# A nanobody against the helices and loops of a tetratricopeptide repeat protein

This site poses a problem of mixed chemistry. Hydrophobic side chains lie among asparagines, backbone polar groups and charged residues, so a binder has to cover the greasy parts without stripping water from polar groups that it cannot then satisfy. The target is a tetratricopeptide repeat protein from Gammaproteobacteria, possibly just one domain of it, and the binder is a 120-residue nanobody.

Target sequence: MKTLFIALSTLTFSLAQAATIEQIDAAANTMDLKQLTVYAAENPADYNKAYASYRLSIVAGLTGQRDQAEQALDLAQSVLEQLTTAQPQADHLALLSSVYGMQIGNNPIKGALYGPKAGKAIQQATELEPANPRVSLIKAITAYNTPAVFGGSKQSAVELSSKAIELYAEPCQQICWGHAEAYTWRGLAKQELGDKAGAIADWTKAVEVEPSYGWAKFLLTQQQSYSQNR

Starting nanobody: DVQLVESGGGLVQAGGSLGLSCAASGTISKNNFMGWYRQAPGKQREMVATSTRDGSTYYADSAKGRFTISRDNAKNTVYLQMNSLKPEDTAVYYCNYHKSSGGKPSKDYWGQGTQVTVSS

A model of the two together, with the target as the first chain:
């Protein structure tokens, strides 16, 4: 007797690797909802899980999956709150501020609750790492998306994204995202200020620094299609 | 794509009252702020009053107690009732529509402005 088995299959397993920021960005750049769902679920409760959940919330919202967008945003918030309670880091605090801002954007009634929390988190991030390009980028995103009555400004968004772009000239160490996004938000802010040529130039730069960057490609295609239809 | 049409500006004596209205048309979002800003000659544009779709209101200190913002969501129209007007209220008043979103960039739309002049 016999064929042996299988009880030894424990020697043959492969550990699934936690998703990297580069892998998460690749999925977000192609609007890959299914892949982002896997990354948000399978990463350990660290920055990369929060980042995957953050990108999942955005993509789910853009594709009409409102409940999934809300659940992903709540997950990103919960992970980042745990991380920042344990040991505050600038990148954790900055992303948490952006997550609070998105909670308000999805439901403005939450402004009284999350507005002060977003402000405190980004101020702490700035104090910890004033030269962190992602901190400046998230400040620019906040300035862009905040109503003027609460201190938002498209001009401030241009200035803050310009600072972020300057800071992205330094090589990244560990957390590496946002260079193309900084150009993209600056272009959006310039467009809102009536500078269409400046917007197109910035979106072109975004694709130049990251050729796979889907958002800036979409914005450029929208401008080309609009021009051809006139 | 939202278009804003202001009306109701004009000349009024100090201590008088004036009502402004602003109708929004086009692609109207669920999450928005509508409000009034003003710009006097040589000054920066400033918030006067803002209202959310759910009825929350926000006022500049210079407007509190004198101005009342209200809105009609069925008509996508915001109103500013201005009482006890002072010469320093003289400005171009702009309607603003702020489209809020968590996953998309927000968008600001501005009206052409309506002149309010308060004579002493």

All structures and binding changes here come from computation, and none is measured. Numbering is sequential along each chain and follows no antibody convention. Each trial makes substitutions in the reference, the best design so far, and is judged against it.

At the start, the nanobody's CDR1, CDR2 and framework gather around the target loop from Pro147 to Phe150, with further contacts near Pro108 and Ile109. CDR3 runs across the neighbouring helices.

## CDR3 on the helices

Trial 1, H98Y+G103Y+P105G, gives a predicted interface far worse than that of the reference. In the starting CDR3, His98 hydrogen-bonds to the backbone of target Asn145, Gly103 grazes the surface around target Ile58, and Pro105 rests against target Tyr144, Trp185, Leu188 and Trp215. The variant cannot be placed reliably. Added bulk or the loss of proline's rigid ring could each be responsible.

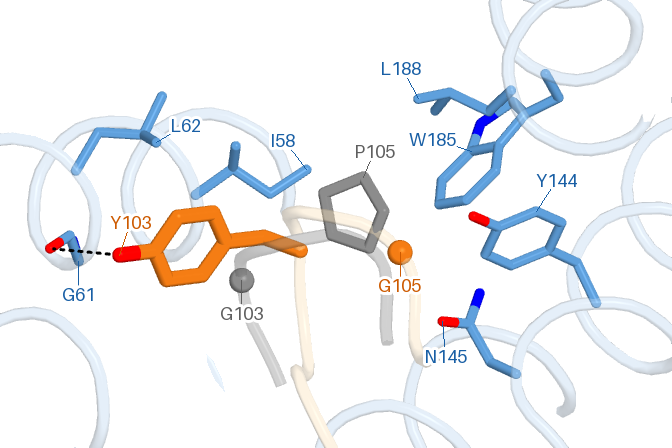
G103Y and P105G near target Ile58, Leu62, Tyr144 and Trp185, with old side chains in gray, new ones in orange and target residues in blue. Only one of the repeated predictions is pictured each time, with dashes for its possible hydrogen bonds; the discussion ignores those that don't recur across predictions.

Trial 2, P105Y alone, is predicted to be strongly affinity-lowering. Proline's contacts with the largely aromatic target patch give way to an uncertain binding geometry. Tyrosine might seem a natural partner for those rings, but the position probably depends on proline's compactness or on the bend it imposes on CDR3.

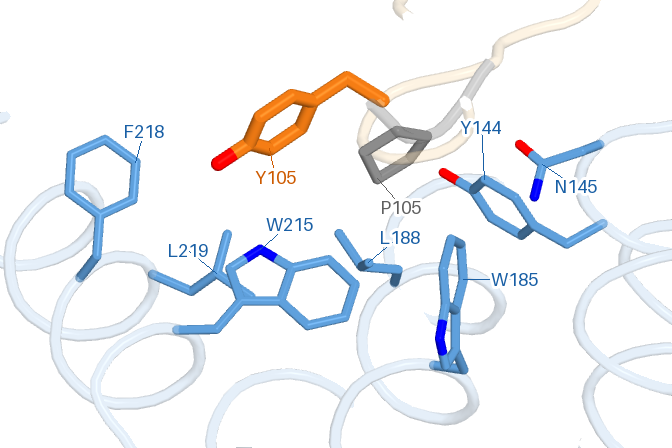
P105Y beside target Tyr144, Trp185, Leu188 and Trp215.

## The Val149 loop and its surroundings

In trial 3, incorporating D54E+Y58F+D108Q is expected to reduce affinity sharply. In the reference CDR2, Asp54 lies against target Ile109 and Tyr58 covers target Val149 and Phe150, while Asp108 in CDR3 forms a salt bridge with target Lys154. Each substitution looks mild, although glutamine gives up that charge pairing. Together they leave no dependable pose, and the blame cannot be divided.

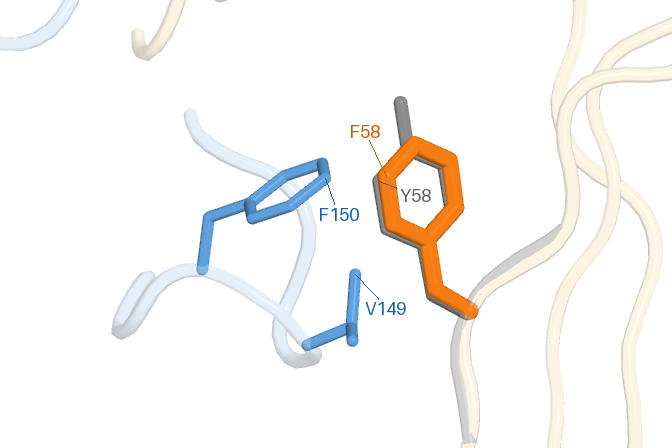
Y58F near target Val149 and Phe150, with the variant laid onto the earlier design's pose.

For trial 4, N31W+T50Y+K104Y, the modelled interface is worse than the reference's. Trp31 in CDR1 reaches target Pro108 and Ile109 but loses asparagine's hydrogen bond to the backbone of target Asn106. The new tyrosines only keep their predecessors' target partners, Val149 and Leu62, and binder Ser106 loses its bond to the backbone of target Tyr144. The extra aromatic surface apparently fails to repay the lost hydrogen bonding.

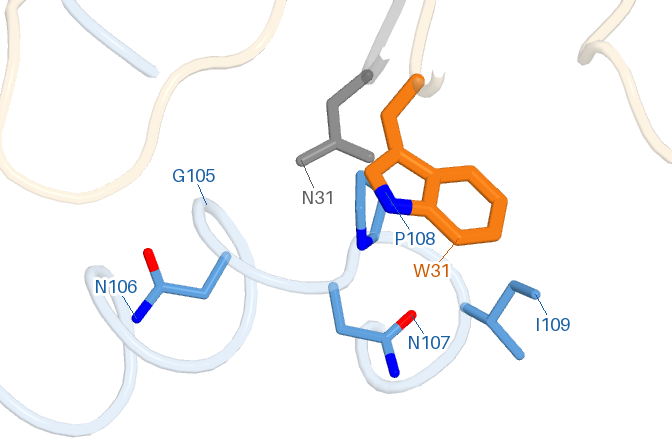
N31W beside target Asn106, Pro108 and Ile109.

The variant in trial 5, Y58L+H98K+S100T, is computed to be severely affinity-lowering. It removes the binder's ring over target Val149 and Phe150, swaps the histidine at target Asn145 and Pro147 for a flexible cation, and branches a CDR3 serine that makes little contact. No trustworthy placement emerges to show which change matters.

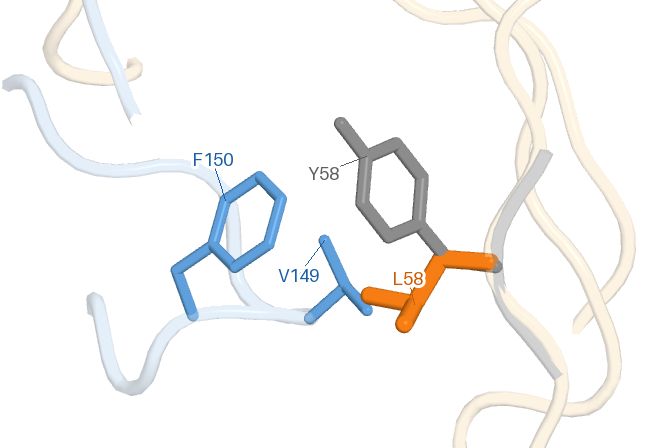
Y58L near target Val149 and Phe150, superimposed on the earlier design's pose.

Trial 6 introduces S100H alone, which is predicted to weaken binding greatly. Binder Ser100 only brushes target Ile104, Gly105 and Pro108, yet with histidine the complex has no well-defined arrangement. Light contact need not mean spare room, and the gap here may be too narrow for a ring.

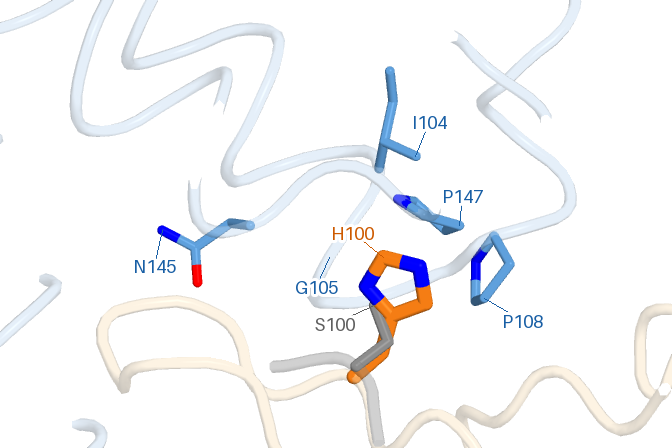
S100H among target Ile104, Gly105, Pro108 and Pro147.

Trial 7, Y58W+S101D+D108N, yields a poorer predicted interface than the reference. Binder Trp58 keeps target Phe150 but loses Val149, and Asp101 in CDR3 stays as peripheral as the serine was. Neutral Asn108 gives up the salt bridge and only skims target Lys154 and Glu192. The lost packing, the lost ion pair or the new charge could all contribute.

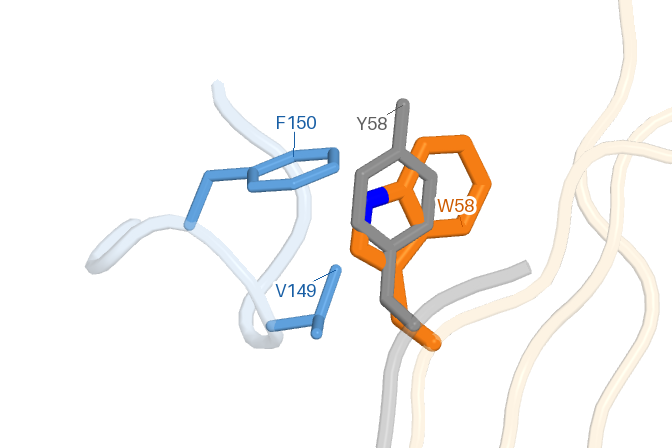
Y58W next to target Val149 and Phe150.

In trial 8, F33Y+G102V+D108N is modelled as roughly affinity-preserving. Tyr33 in CDR1 retains phenylalanine's contacts with target Pro147 and Phe150 and adds Pro108. Val102 in CDR3 leans on target Gly61 and Asn106, where glycine made a backbone hydrogen bond to Asn106. The salt bridge disappears again, while binder Ser100 gains target Gly105 and binder Pro105 loses target Leu188. Gains and losses may cancel, and none of these substitutions is kept.

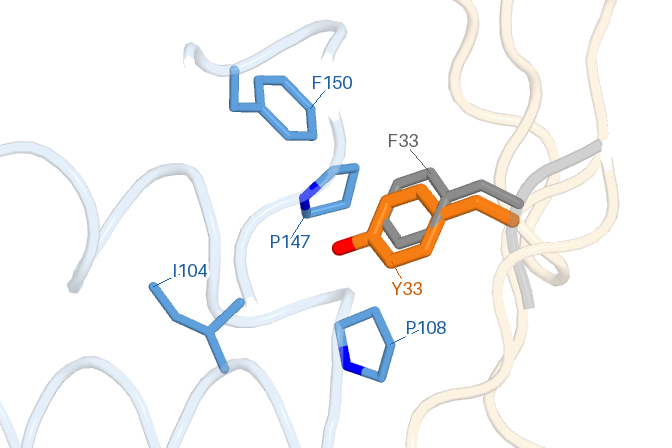
F33Y with target Ile104, Pro108, Pro147 and Phe150.

Incorporating N31L+F33L+S106K in trial 9 is expected to cost a great deal of affinity. In the reference, CDR3's Ser106 hydrogen-bonds to target Asn145 and the backbone of Tyr144, a close arrangement that a long lysine seems unlikely to reproduce. The leucines also remove an amide and an aromatic ring from CDR1. With no credible pose to separate these effects, the cause stays open, and the starting design remains the reference.

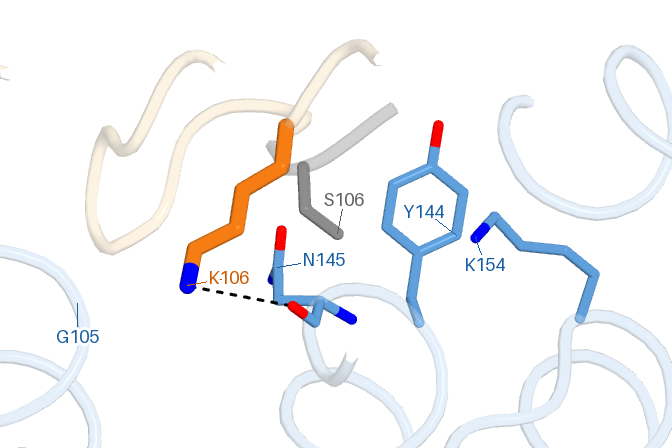
S106K near target Tyr144, Asn145 and Lys154.

## The helical surface around Gly61 and Met102

Trial 10, Y58F+S100T+G103F, has a better predicted interface and becomes the reference. Where binder Gly103 hardly reached the target, phenylalanine lies against Ser57, Gly61, Ala69, Met102 and Asn106. Small target side chains plausibly leave a hollow for the ring. Binder Phe58 keeps tyrosine's partners and Thr100 remains in light contact, so Phe103 is the tempting explanation, though this trial does not isolate it. Notice that Y58F and S100T both appeared earlier in combinations that fared badly.

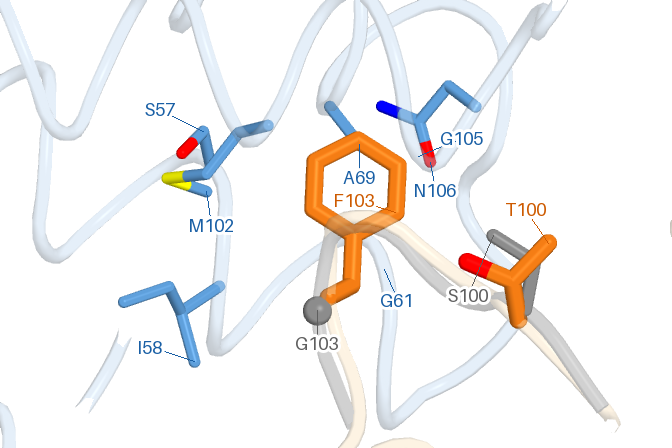
G103F and S100T with target Ser57, Gly61, Ala69, Met102, Gly105 and Asn106.

Trial 11, G102Q, is computed to be affinity-lowering. The glutamine hydrogen-bonds to target Ser57 and touches Leu73, Met102 and Asn106. However, glycine's backbone bond to target Asn106 goes, as does binder Phe103's contact with that residue. The new side chain seems to disturb interactions worth more than those it adds.

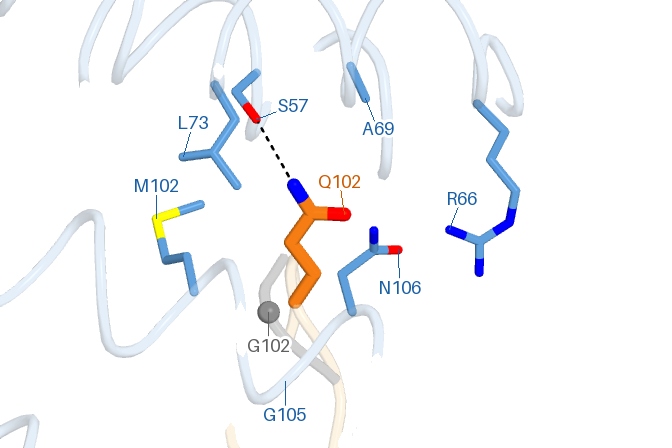
G102Q among target Ser57, Leu73, Met102 and Asn106.

## From the target's prolines to Asn106

In trial 12, introducing F33Y alone is predicted to boost affinity, and it is carried forward. As in trial 8, the binder's ring keeps target Pro147 and Phe150 and gains Pro108. Aromatic rings sit well against proline, and the hydroxyl probably supplies the reach to span both target segments. Its companions in trial 8 may have masked this benefit.

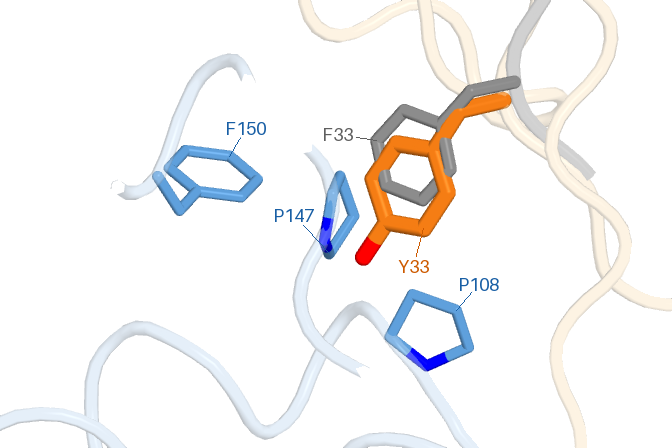
F33Y beside target Pro108, Pro147 and Phe150.

With T50I+F58L+G102F, trial 13 models far worse than the new reference. Binder Phe102 settles against target Ser57, Ala69, Leu73, Met102 and Asn106, without glycine's backbone bond. Its neighbour Phe103 loses Ser57 and Ala69 and picks up target Leu62, suggesting that the rings compete for one hollow. Elsewhere, binder Ile50 keeps target Val149, but Leu58 loses it and framework Tyr37 loses target Ala148, so the damage may be shared between regions.

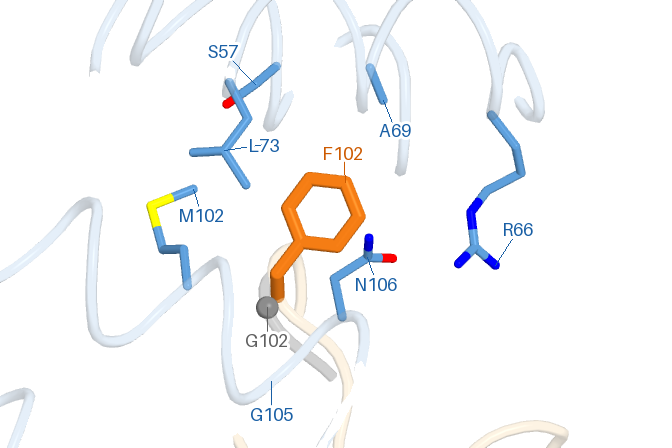
G102F among target Ser57, Ala69, Leu73 and Met102.

Trial 14, N31I+Y33W+H98Y, is affinity-lowering in the prediction. Binder Ile31 still touches target Asn106 and Pro108, but its side chain cannot hydrogen-bond. Trp33 exchanges target Pro108 for Val149, while binder Tyr37 and Thr50 lose target Ala148 and Val149 respectively, perhaps through crowding by the indole. Tyr98 reproduces histidine's interactions, which points suspicion toward CDR1 without proving it.

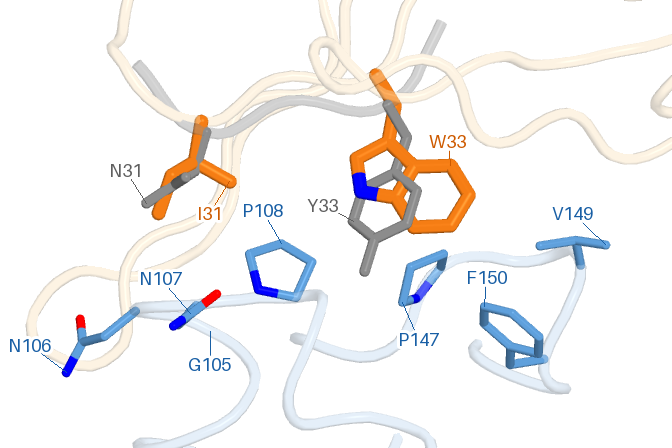
Y33W and N31I near target Asn106, Pro108, Pro147, Val149 and Phe150.

Incorporating F103R in trial 15 is expected to reduce affinity. Arginine keeps target Gly61 and Ala69 and forms a hydrogen bond to Asn106, but gives up the phenyl ring's packing against Ser57, Ile58 and Met102. This single substitution argues that broad nonpolar contact suits the hollow better than a charged group with a polar partner.

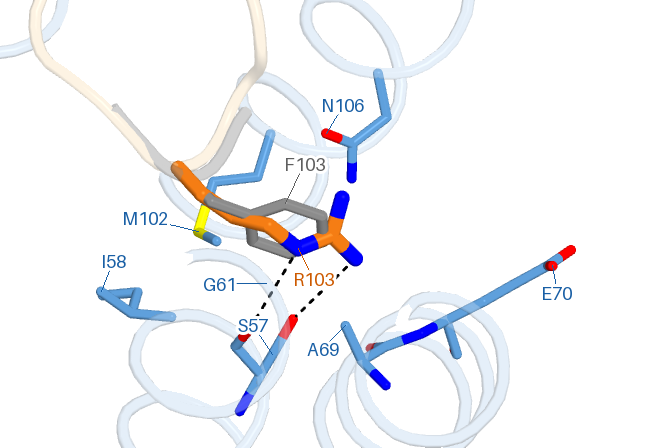
F103R with target Ile58, Gly61, Ala69, Met102 and Asn106.

Trial 16, N31S+R53S+S101N, improves the predicted interface and becomes the reference. Binder Ser31 preserves the bond to target Asn106's backbone and the contact with Pro108. Ser53 in CDR2 just reaches Pro108, where arginine had no steady partner, and Asn101 remains marginal. The clearer changes are indirect: binder Tyr37, Asp54 and Thr100 gain hydrogen bonds to the backbones of target Val149, Ile109 and Gly105 respectively. Smaller side chains may let the nanobody seat more closely, but no single substitution can take the credit.

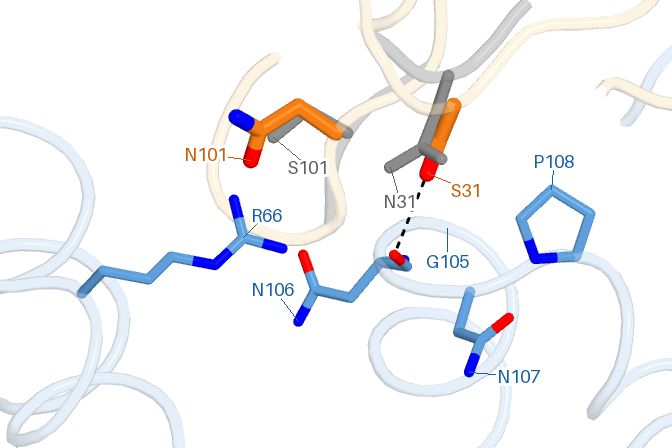
N31S and S101N near target Arg66, Gly105, Asn106 and Pro108.

## The interface as a whole

The best design is that of trial 16, predicted to be far better than the start and modelled with a confident interface. It carries N31S+F33Y+R53S+Y58F+S100T+S101N+G103F.

Final nanobody: DVQLVESGGGLVQAGGSLGLSCAASGTISKSNYMGWYRQAPGKQREMVATSTSDGSTFYADSAKGRFTISRDNAKNTVYLQMNSLKPEDTAVYYCNYHKTNGFKPSKDYWGQGTQVTVSS

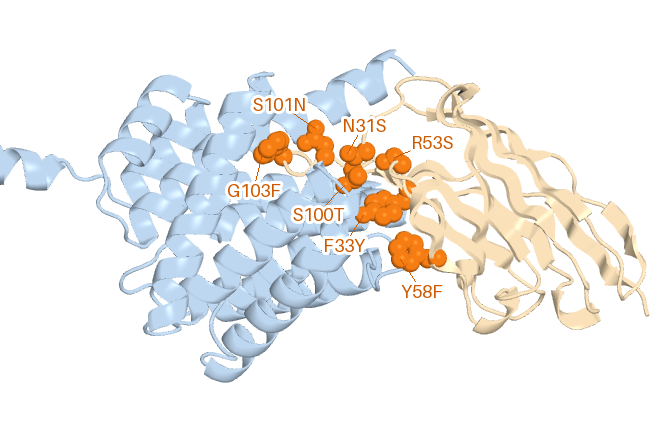
The whole final complex, with the target in pale blue, the binder in pale orange and side chains that differ from the start as orange spheres.

The predictions favor rings of the appropriate size at particular binder positions: Phe103 in the hollow by target Gly61 and Met102, Tyr33 between target Pro108 and Pro147, and Pro105 against the target's tryptophans. Single substitutions support each of these. Binder Tyr37, Met47, Thr50 and Phe58 complete the cover over the target's hydrophobic loop.

Around that packing, the favored designs offer hydrogen bonds to the target's backbone, mostly from compact polar side chains: Ser31, Asp54, His98, Thr100 and Ser106. Binder Lys107 and Asp108 pair with target Glu192 and Lys154, although the worth of these salt bridges is never tested alone.

The predictions discourage a bulky residue at binder position 100, a large side chain at 102 beside Phe103, arginine at 103 and replacement of Pro105. More tentatively, since the evidence comes from combinations, they also discourage hydrophobic residues at 31 and leucine or tryptophan at 33 and 58. This target appears to reward added bulk only where there is room for it and the neighbouring hydrogen bonds survive.